Substitutions in a nanobody directed at a Bacillus cereus group protein

Target, Group-specific protein from the Bacillus cereus group: MKQVKHNDFYFGKVKWNEMFEDELDLVNALKLIEIDKFKKNCNGYEFIEGFQKTLMRKGELSKPQMTQLKRLAKQVYKYHNNL

Starting nanobody (VHH): QVQLQESGGGLVQAGGSLRLSCAASGGMSLFETVAWFRQAPGKAREFAAGIRLSDGSTDYEDSVKGRFTISRDNAKNTMYLQMNSLKPEDTAVYYCAAGIFDFEEIPPGEEDYFYWGKGTQVTVSS

Co-folded model of the target and the binder:
Amino acid sequence: MKQVKHNDFYFGKVKWNEMFEDELDLVNALKLIEIDKFKKNCNGYEFIEGFQKTLMRKGELSKPQMTQLKRLAKQVYKYHNNL
Amino acid sequence: QVQLQESGGGLVQAGGSLRLSCAASGGMSLFETVAWFRQAPGKAREFAAGIRLSDGSTDYEDSVKGRFTISRDNAKNTMYLQMNSLKPEDTAVYYCAAGIFDFEEIPPGEEDYFYWGKGTQVTVSS
Repeated sequence: MKQVKHNDFYFGKVKWNEMFEDELDLVNALKLIEIDKFKKNCNGYEFIEGFQKTLMRKGELSKPQMTQLKRLAKQVYKYHNNL
Repeated sequence: QVQLQESGGGLVQAGGSLRLSCAASGGMSLFETVAWFRQAPGKAREFAAGIRLSDGSTDYEDSVKGRFTISRDNAKNTMYLQMNSLKPEDTAVYYCAAGIFDFEEIPPGEEDYFYWGKGTQVTVSS
């Protein structure tokens, strides 16, 4: 997981590959999310939970699912960095 | 448990102005995109205006461009729609909507907005 400045995260244009090293880094971060804690400060728990369920059942996300997870990367990063 | 709440709707004469407000319980900076949709009686709900919160870029439906301005106030966790030169055709219920997906462009379709307010009525009389 990469370091992102607070102002860049909230008010800048930050892409998923500026927050995570690669897709594996993002998927590992996704797996570690505790949904009840995620709900407190992050948006989109329904999608996060769905991705986690797919990983448990199939071992991987489809290409479209990975693309959607990348679009949610700020929420995943926010969770892990208490932002 | 994000909640969006619109305010500022009402009755106004043609040529007048209104400012709609949308407040989010968790703050606007948690979203990627915030938009106003509107639904005229007997019509489908349609995109009116949107703003991408990461860079402040905006987009407008052609019929409101130049008359409507979307903006945000991060200090108040509030998004605004300034509506000038109002026409009877602008009569509709106006909905605040928020998206959490980082698209390259502001999505015009309601299917990409997962959080919605209950709407506020705007009525423009002749």

The largely helical target site offered nonpolar side chains (Y10, F11, F47, L72), hydrogen-bonding amides (N43, Q75) and many basic residues (K13, K15, R71, K74, K78). All structures and binding effects here were computed predictions, not measurements. Numbering is sequential along each chain, and "the parent" means the best design at the time.

1. R52E and S54D in CDR2 lowered predicted affinity sharply. Binder R52 had sat near the like-charged target K13, while S54 had only grazed the target. Acidic replacements might seem suited to a nearby lysine, but no reliable complex was modelled, and the old contacts did not explain the loss.

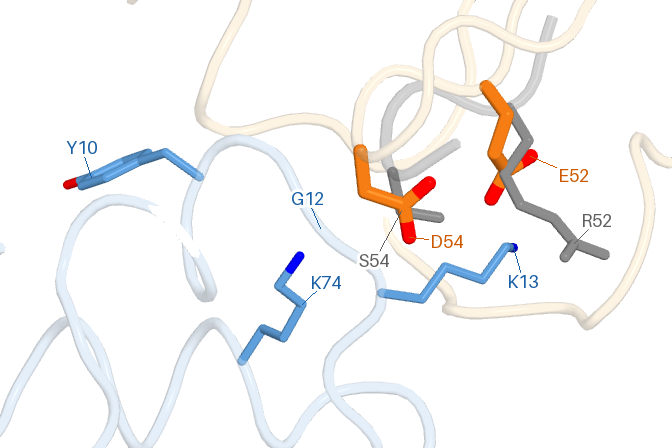
R52E and S54D, with old side chains in gray, new ones in orange, and target Y10, G12, K13 and K74 in blue. In every panel, a dashed line is a polar contact in that particular model; some don't hold up in repeat predictions, and the text doesn't count them.

2. With S29L in CDR1 and F101I in CDR3, the design scored far below the parent. Binder S29 had rested against target Y10, and F101 against target F47, Q68, R71 and L72. The new binding mode was uncertain; isoleucine may have filled the ring's space poorly, although S29L could also have contributed.

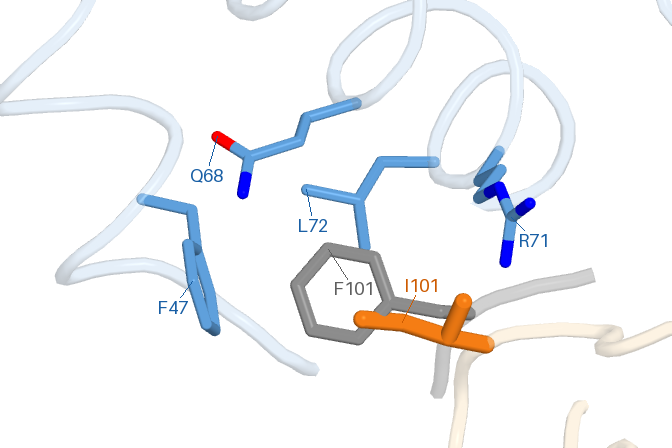
F101I among target F47, Q68, R71 and L72.

3. L30I in CDR1 and F103L in CDR3 were predicted to destabilize the complex severely. Binder L30 had touched target K78 and hydrogen-bonded through its backbone to N43 and Q75, while binder F103 had lain against target R71. Both replacements were nonpolar, yet no dependable pose emerged, suggesting that shape mattered at one or both positions.

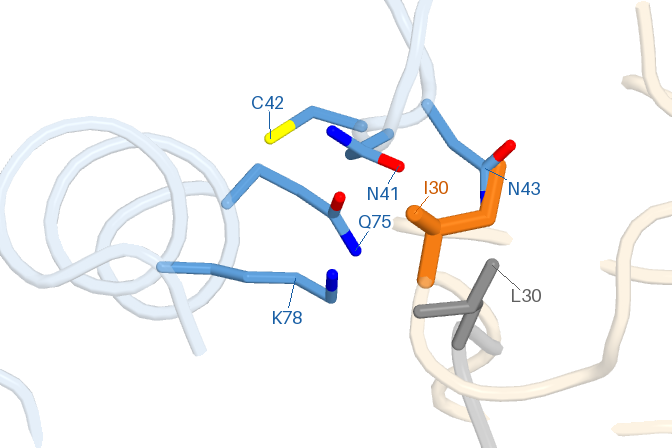
L30I overlaid on the earlier pose, near target N43, Q75 and K78.

4. M28D in CDR1 increased predicted affinity and was carried forward. Methionine had made no lasting contact, whereas aspartate formed a hydrogen bond with target Y10 and a salt bridge with K78. Binder L30 also gained packing against target F9, Y10 and K74, so the short polar side chain probably helped seat the loop.

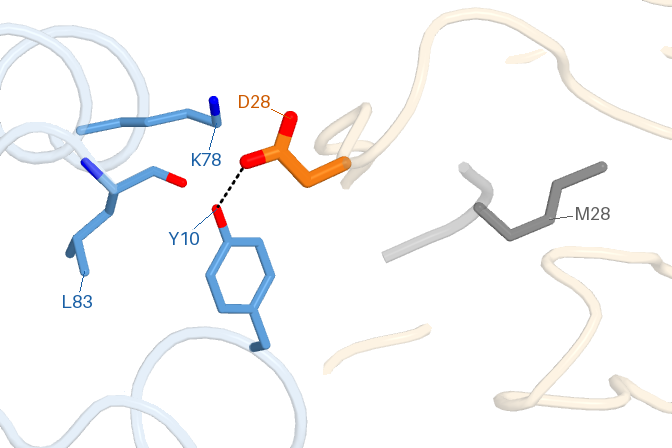
M28D near target Y10, K78 and L83, with the earlier binder overlaid on the new pose.

5. Predicted affinity was much lower with D28Y in CDR1 and F101Y in CDR3. The binder could not be placed reliably. D28Y removed the carboxylate that had engaged target Y10 and K78, and F101Y added a hydroxyl to a ring lying against nonpolar target F47 and L72. Either could have been responsible.

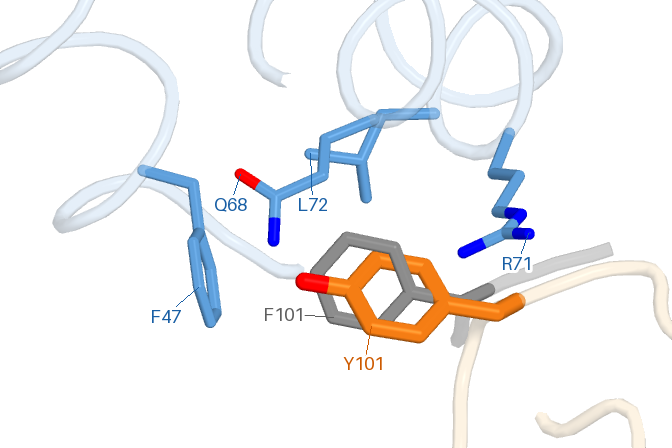
F101Y beside target F47, Q68, R71 and L72.

6. The CDR3 pair I100T and F114V scored far below the parent. Binder I100 had contacted target N43 and L72, and F114 had covered target F47. Smaller or more polar side chains plausibly left this patch poorly covered, though no trustworthy pose was available to show it.

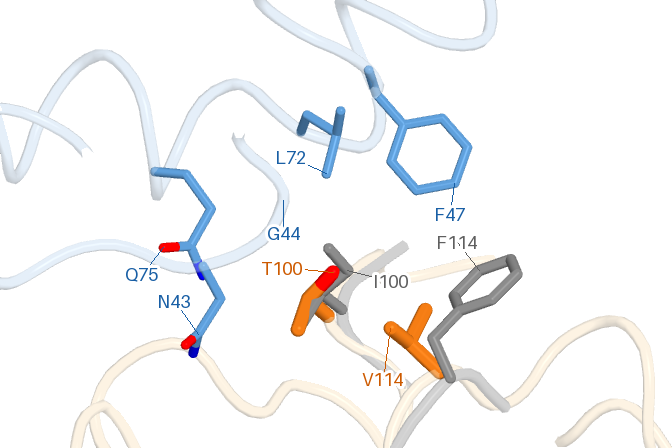
I100T and F114V overlaid on the earlier pose, with target N43, F47 and L72.

7. D55Q in CDR2 decreased predicted affinity. Aspartate had formed a salt bridge with target K13, whereas neutral glutamine merely brushed K15, and losing that charge pair was a likely cost. Binder L30 also lost its hydrogen bond to target N43, and D102 its salt bridge to target K15. The hydrogen bond from binder Y115 moved from target G44 to N43.

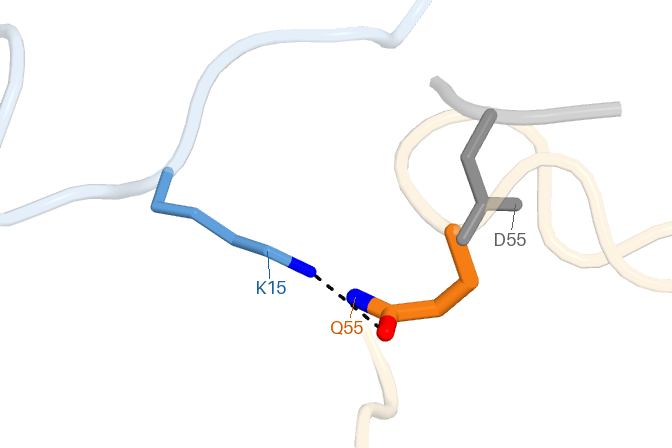
D55Q near target K15, with the earlier binder overlaid on the new pose.

8. S29G and F31L in CDR1 were predicted to stabilize the complex, and both entered the parent. S29 had lacked a steady contact in the preceding parent, but the G29 backbone hydrogen-bonded to target N43, perhaps helped by glycine's flexibility. Binder position 31 only skimmed N43 before and after. Binder D28 gained a backbone hydrogen bond to target K78, which L30 no longer packed against. D102 and Y115 changed as in design 7, and neither substitution could be credited alone.

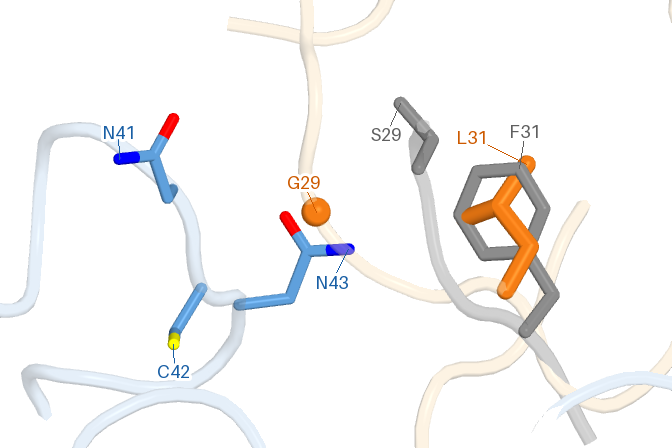
S29G and F31L beside target N41, C42 and N43.

9. Combining S54V in CDR2 with F101L in CDR3 gave much lower predicted affinity. Valine packed against target G12, which serine had only grazed. Leucine kept contact with target Q68, R71 and L72 but lost F47, so the missing aromatic pairing was a plausible cause, although not an isolated one.

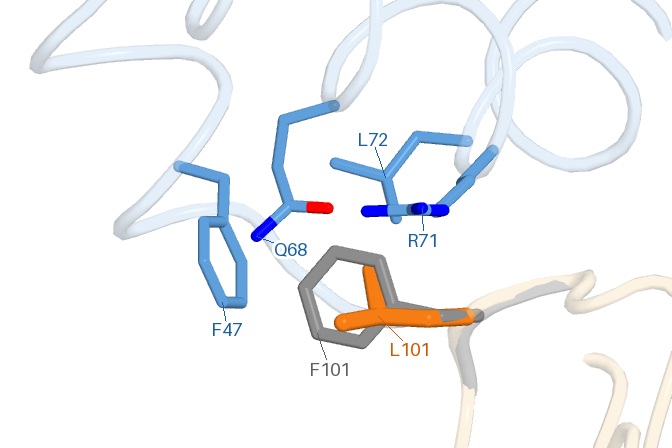
F101L with target F47, Q68, R71 and L72.

10. S54Y and D55Q in CDR2 gave higher predicted affinity, and this design became the parent. Tyrosine lay against target Y10 and F11, where serine had hardly reached. Q55 traded the salt bridge with target K13 for a hydrogen bond to the Y10 backbone, and binder L30 gained packing against target Q75 and K78. Because D55Q alone had been unfavorable in an earlier parent, its effect probably depended on context, including the adjacent tyrosine.

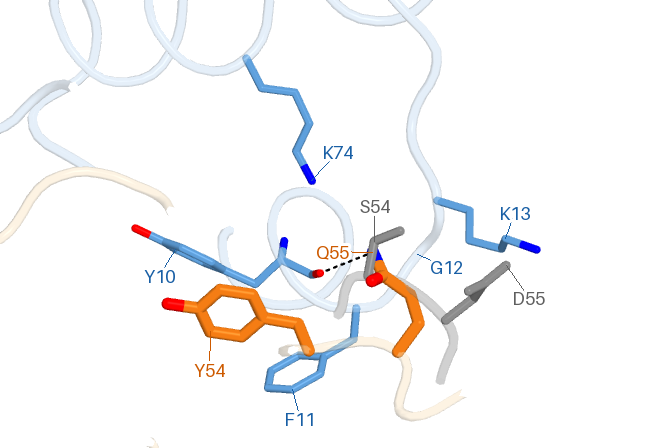
S54Y and D55Q near target Y10, F11 and K13.

11. G29S in CDR1 and Y54F in CDR2 decreased predicted affinity greatly. Serine still hydrogen-bonded to target N43, and phenylalanine still met target Y10 and F11. However, hydrogen bonds from binder Q55 to target Y10 and from the binder I100 backbone to target Q75 disappeared. The glycine, the tyrosine hydroxyl or both may have supported the wider fit.

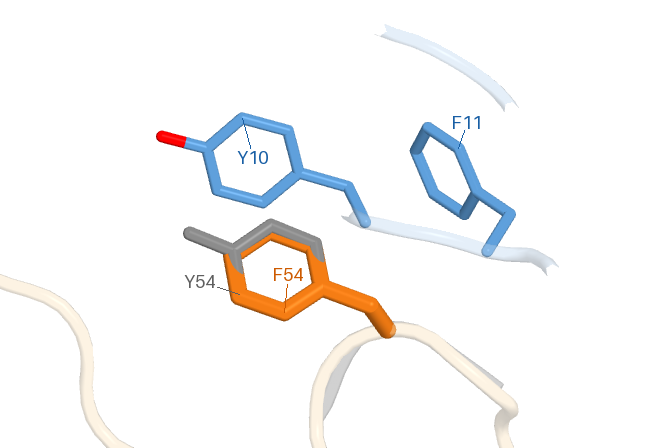
Y54F beside target Y10 and F11.

12. Y54I alone in CDR2 scored far below the parent. Isoleucine contacted target F11 and G12 but no longer Y10, and the same hydrogen bonds from binder Q55 and I100 were lost. A branched aliphatic side chain apparently could not replace tyrosine's long, flat surface.

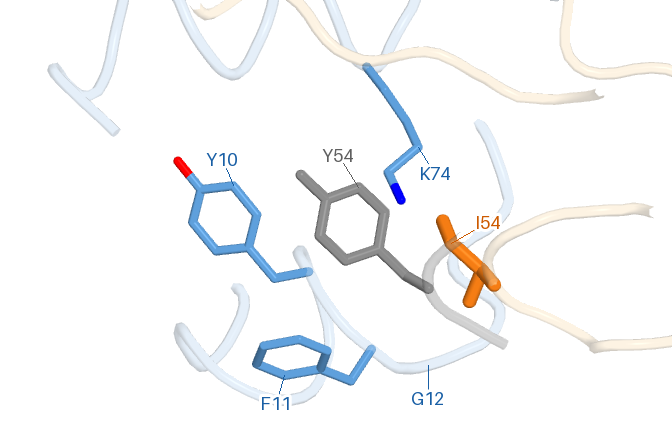
Y54I near target Y10, F11, G12 and K74.

13. D28N in CDR1 left predicted affinity essentially unchanged and was not retained. In this parent, D28 engaged target K78 through a backbone hydrogen bond, which asparagine preserved while adding contact with target N41. The negative charge therefore seemed dispensable by this stage.

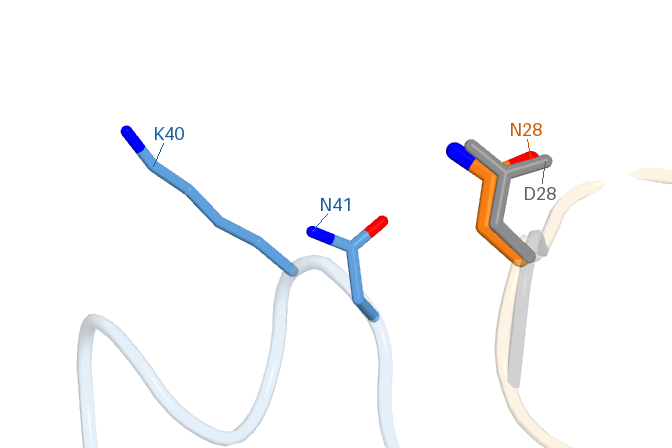
D28N beside target K40 and N41.

14. Y54S in CDR2 with F101I in CDR3 was predicted to destabilize the complex strongly. The pair removed the binder rings that had met target Y10 and F11 on one side and F47, Q68, R71 and L72 on the other. No reliable pose remained, consistent with a need for either or both.

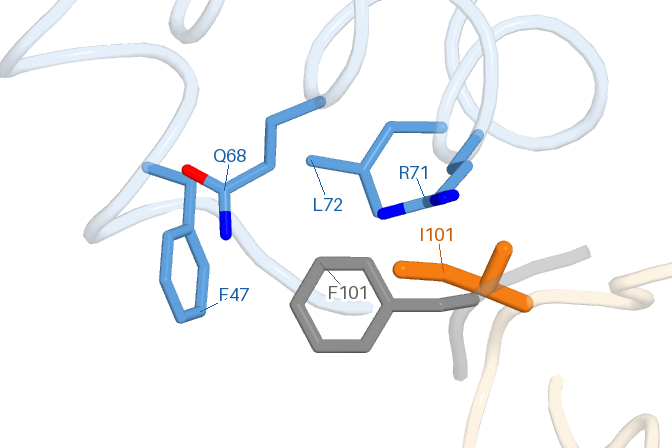
F101I overlaid on the earlier pose, among target F47, Q68, R71 and L72.

15. Predicted affinity decreased steeply with F101H and D102F in CDR3. Binder D102 had rested against target R71 and shared a backbone-to-backbone hydrogen bond with it. The new arrangement was unresolved, but polar histidine may have suited target F47 and L72 poorly, or the added bulk at 102 may have displaced the loop.

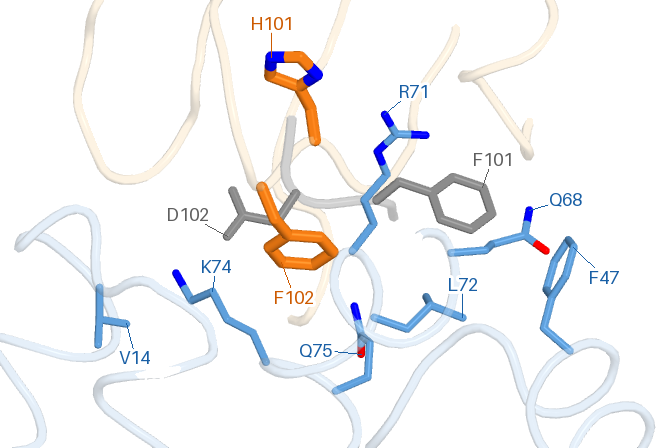
F101H and D102F overlaid on the earlier pose, near target F47, R71, L72 and K74.

16. D102L and F103L in CDR3 scored far below the parent. Both original residues had leaned on target R71, and the variant had no well-defined pose. An acid and an aromatic ring can each complement arginine, and leucine probably substituted poorly for at least one.

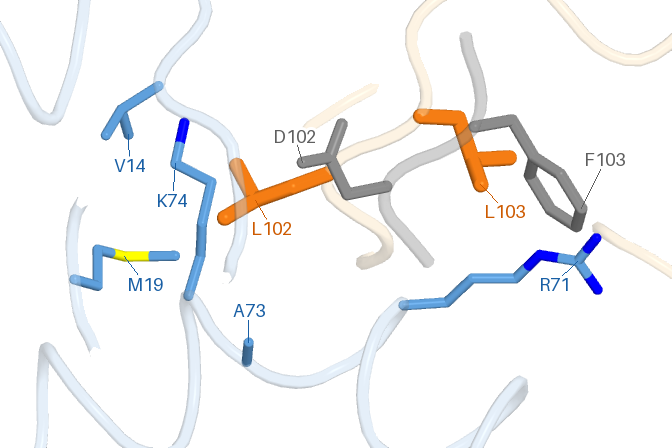
D102L and F103L overlaid on the earlier pose, near target V14, R71 and K74.

17. F101S and D102Q in CDR3 made predicted affinity much lower. Q102 kept the backbone bond with target R71, hydrogen-bonded to the target V14 backbone and touched K74. Serine, however, retained only R71 among the ring's partners, and binder Q55 lost its bond to target Y10. The added contacts apparently could not offset these losses.

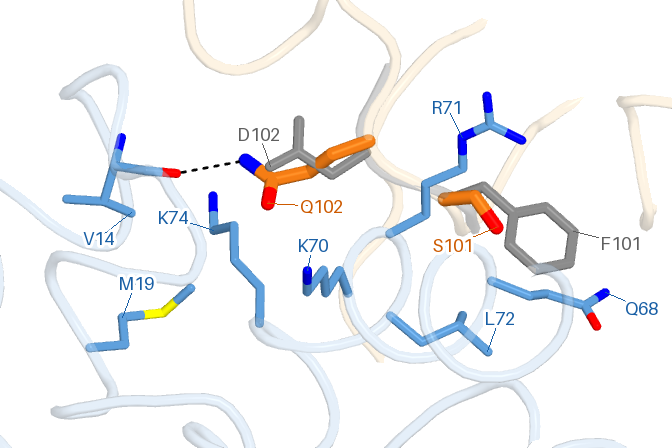
F101S and D102Q with target V14, Q68, R71, L72 and K74.

18. Y54R in CDR2 and F103Q in CDR3 were predicted to destabilize the complex greatly. They removed rings that had contacted target Y10 and F11, and target R71, respectively. Arginine also brought positive charge toward a basic surface, but without a dependable pose the cause remained uncertain.

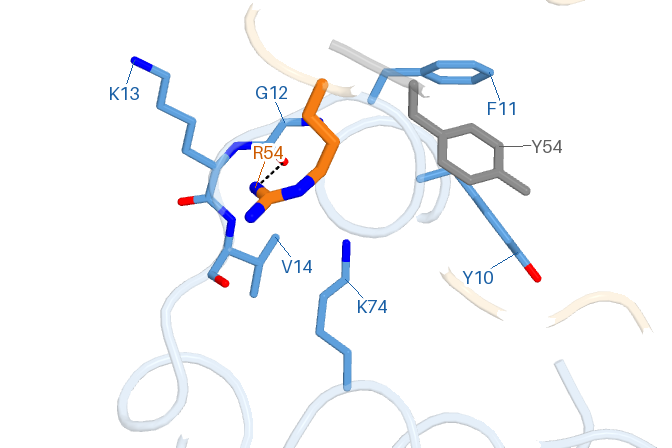
Y54R near target Y10, F11, K13 and K74.

Design 10 was the best overall. It carried M28D, S29G, F31L, S54Y and D55Q, its interface was modelled with confidence, and its predicted affinity was far higher than that of the starting nanobody.

Final sequence: QVQLQESGGGLVQAGGSLRLSCAASGGDGLLETVAWFRQAPGKAREFAAGIRLYQGSTDYEDSVKGRFTISRDNAKNTMYLQMNSLKPEDTAVYYCAAGIFDFEEIPPGEEDYFYWGKGTQVTVSS

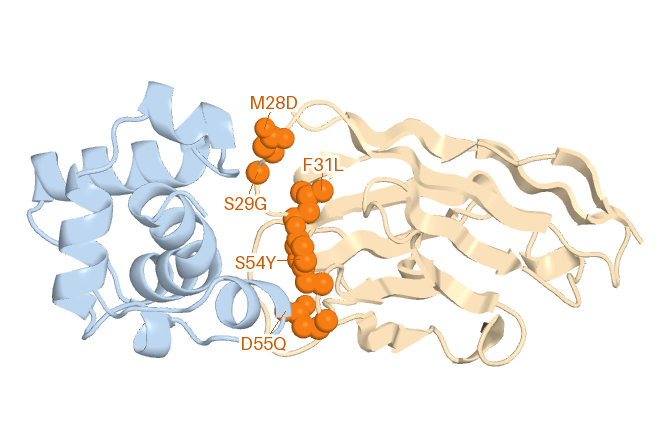
The final complex, with the target in pale blue, the binder in pale orange and side chains that differ from the start as orange spheres.

Against this target, the predictions favored a nonpolar CDR3 core, with binder I100, F101 and F114 covering the patch around target F47 and L72, and D102 and F103 meeting target R71. Every design that replaced one of these scored far lower, although each carried a second substitution. Binder E32 and E104 paired with target K74 and K15 but were never varied.

In CDR1, the predictions favored a short polar residue at 28 (aspartate or asparagine), glycine at 29 together with leucine at 31, and retention of L30. This loop offered backbone hydrogen bonds to target N43, Q75 and K78. In CDR2, they favored tyrosine at 54 against target Y10 and F11, with glutamine at 55 in its company. They argued against isoleucine at 54, D55Q on its own, adding acids at 52 and 54 simply because the site is basic, and assuming that conservative replacements of interface rings are harmless.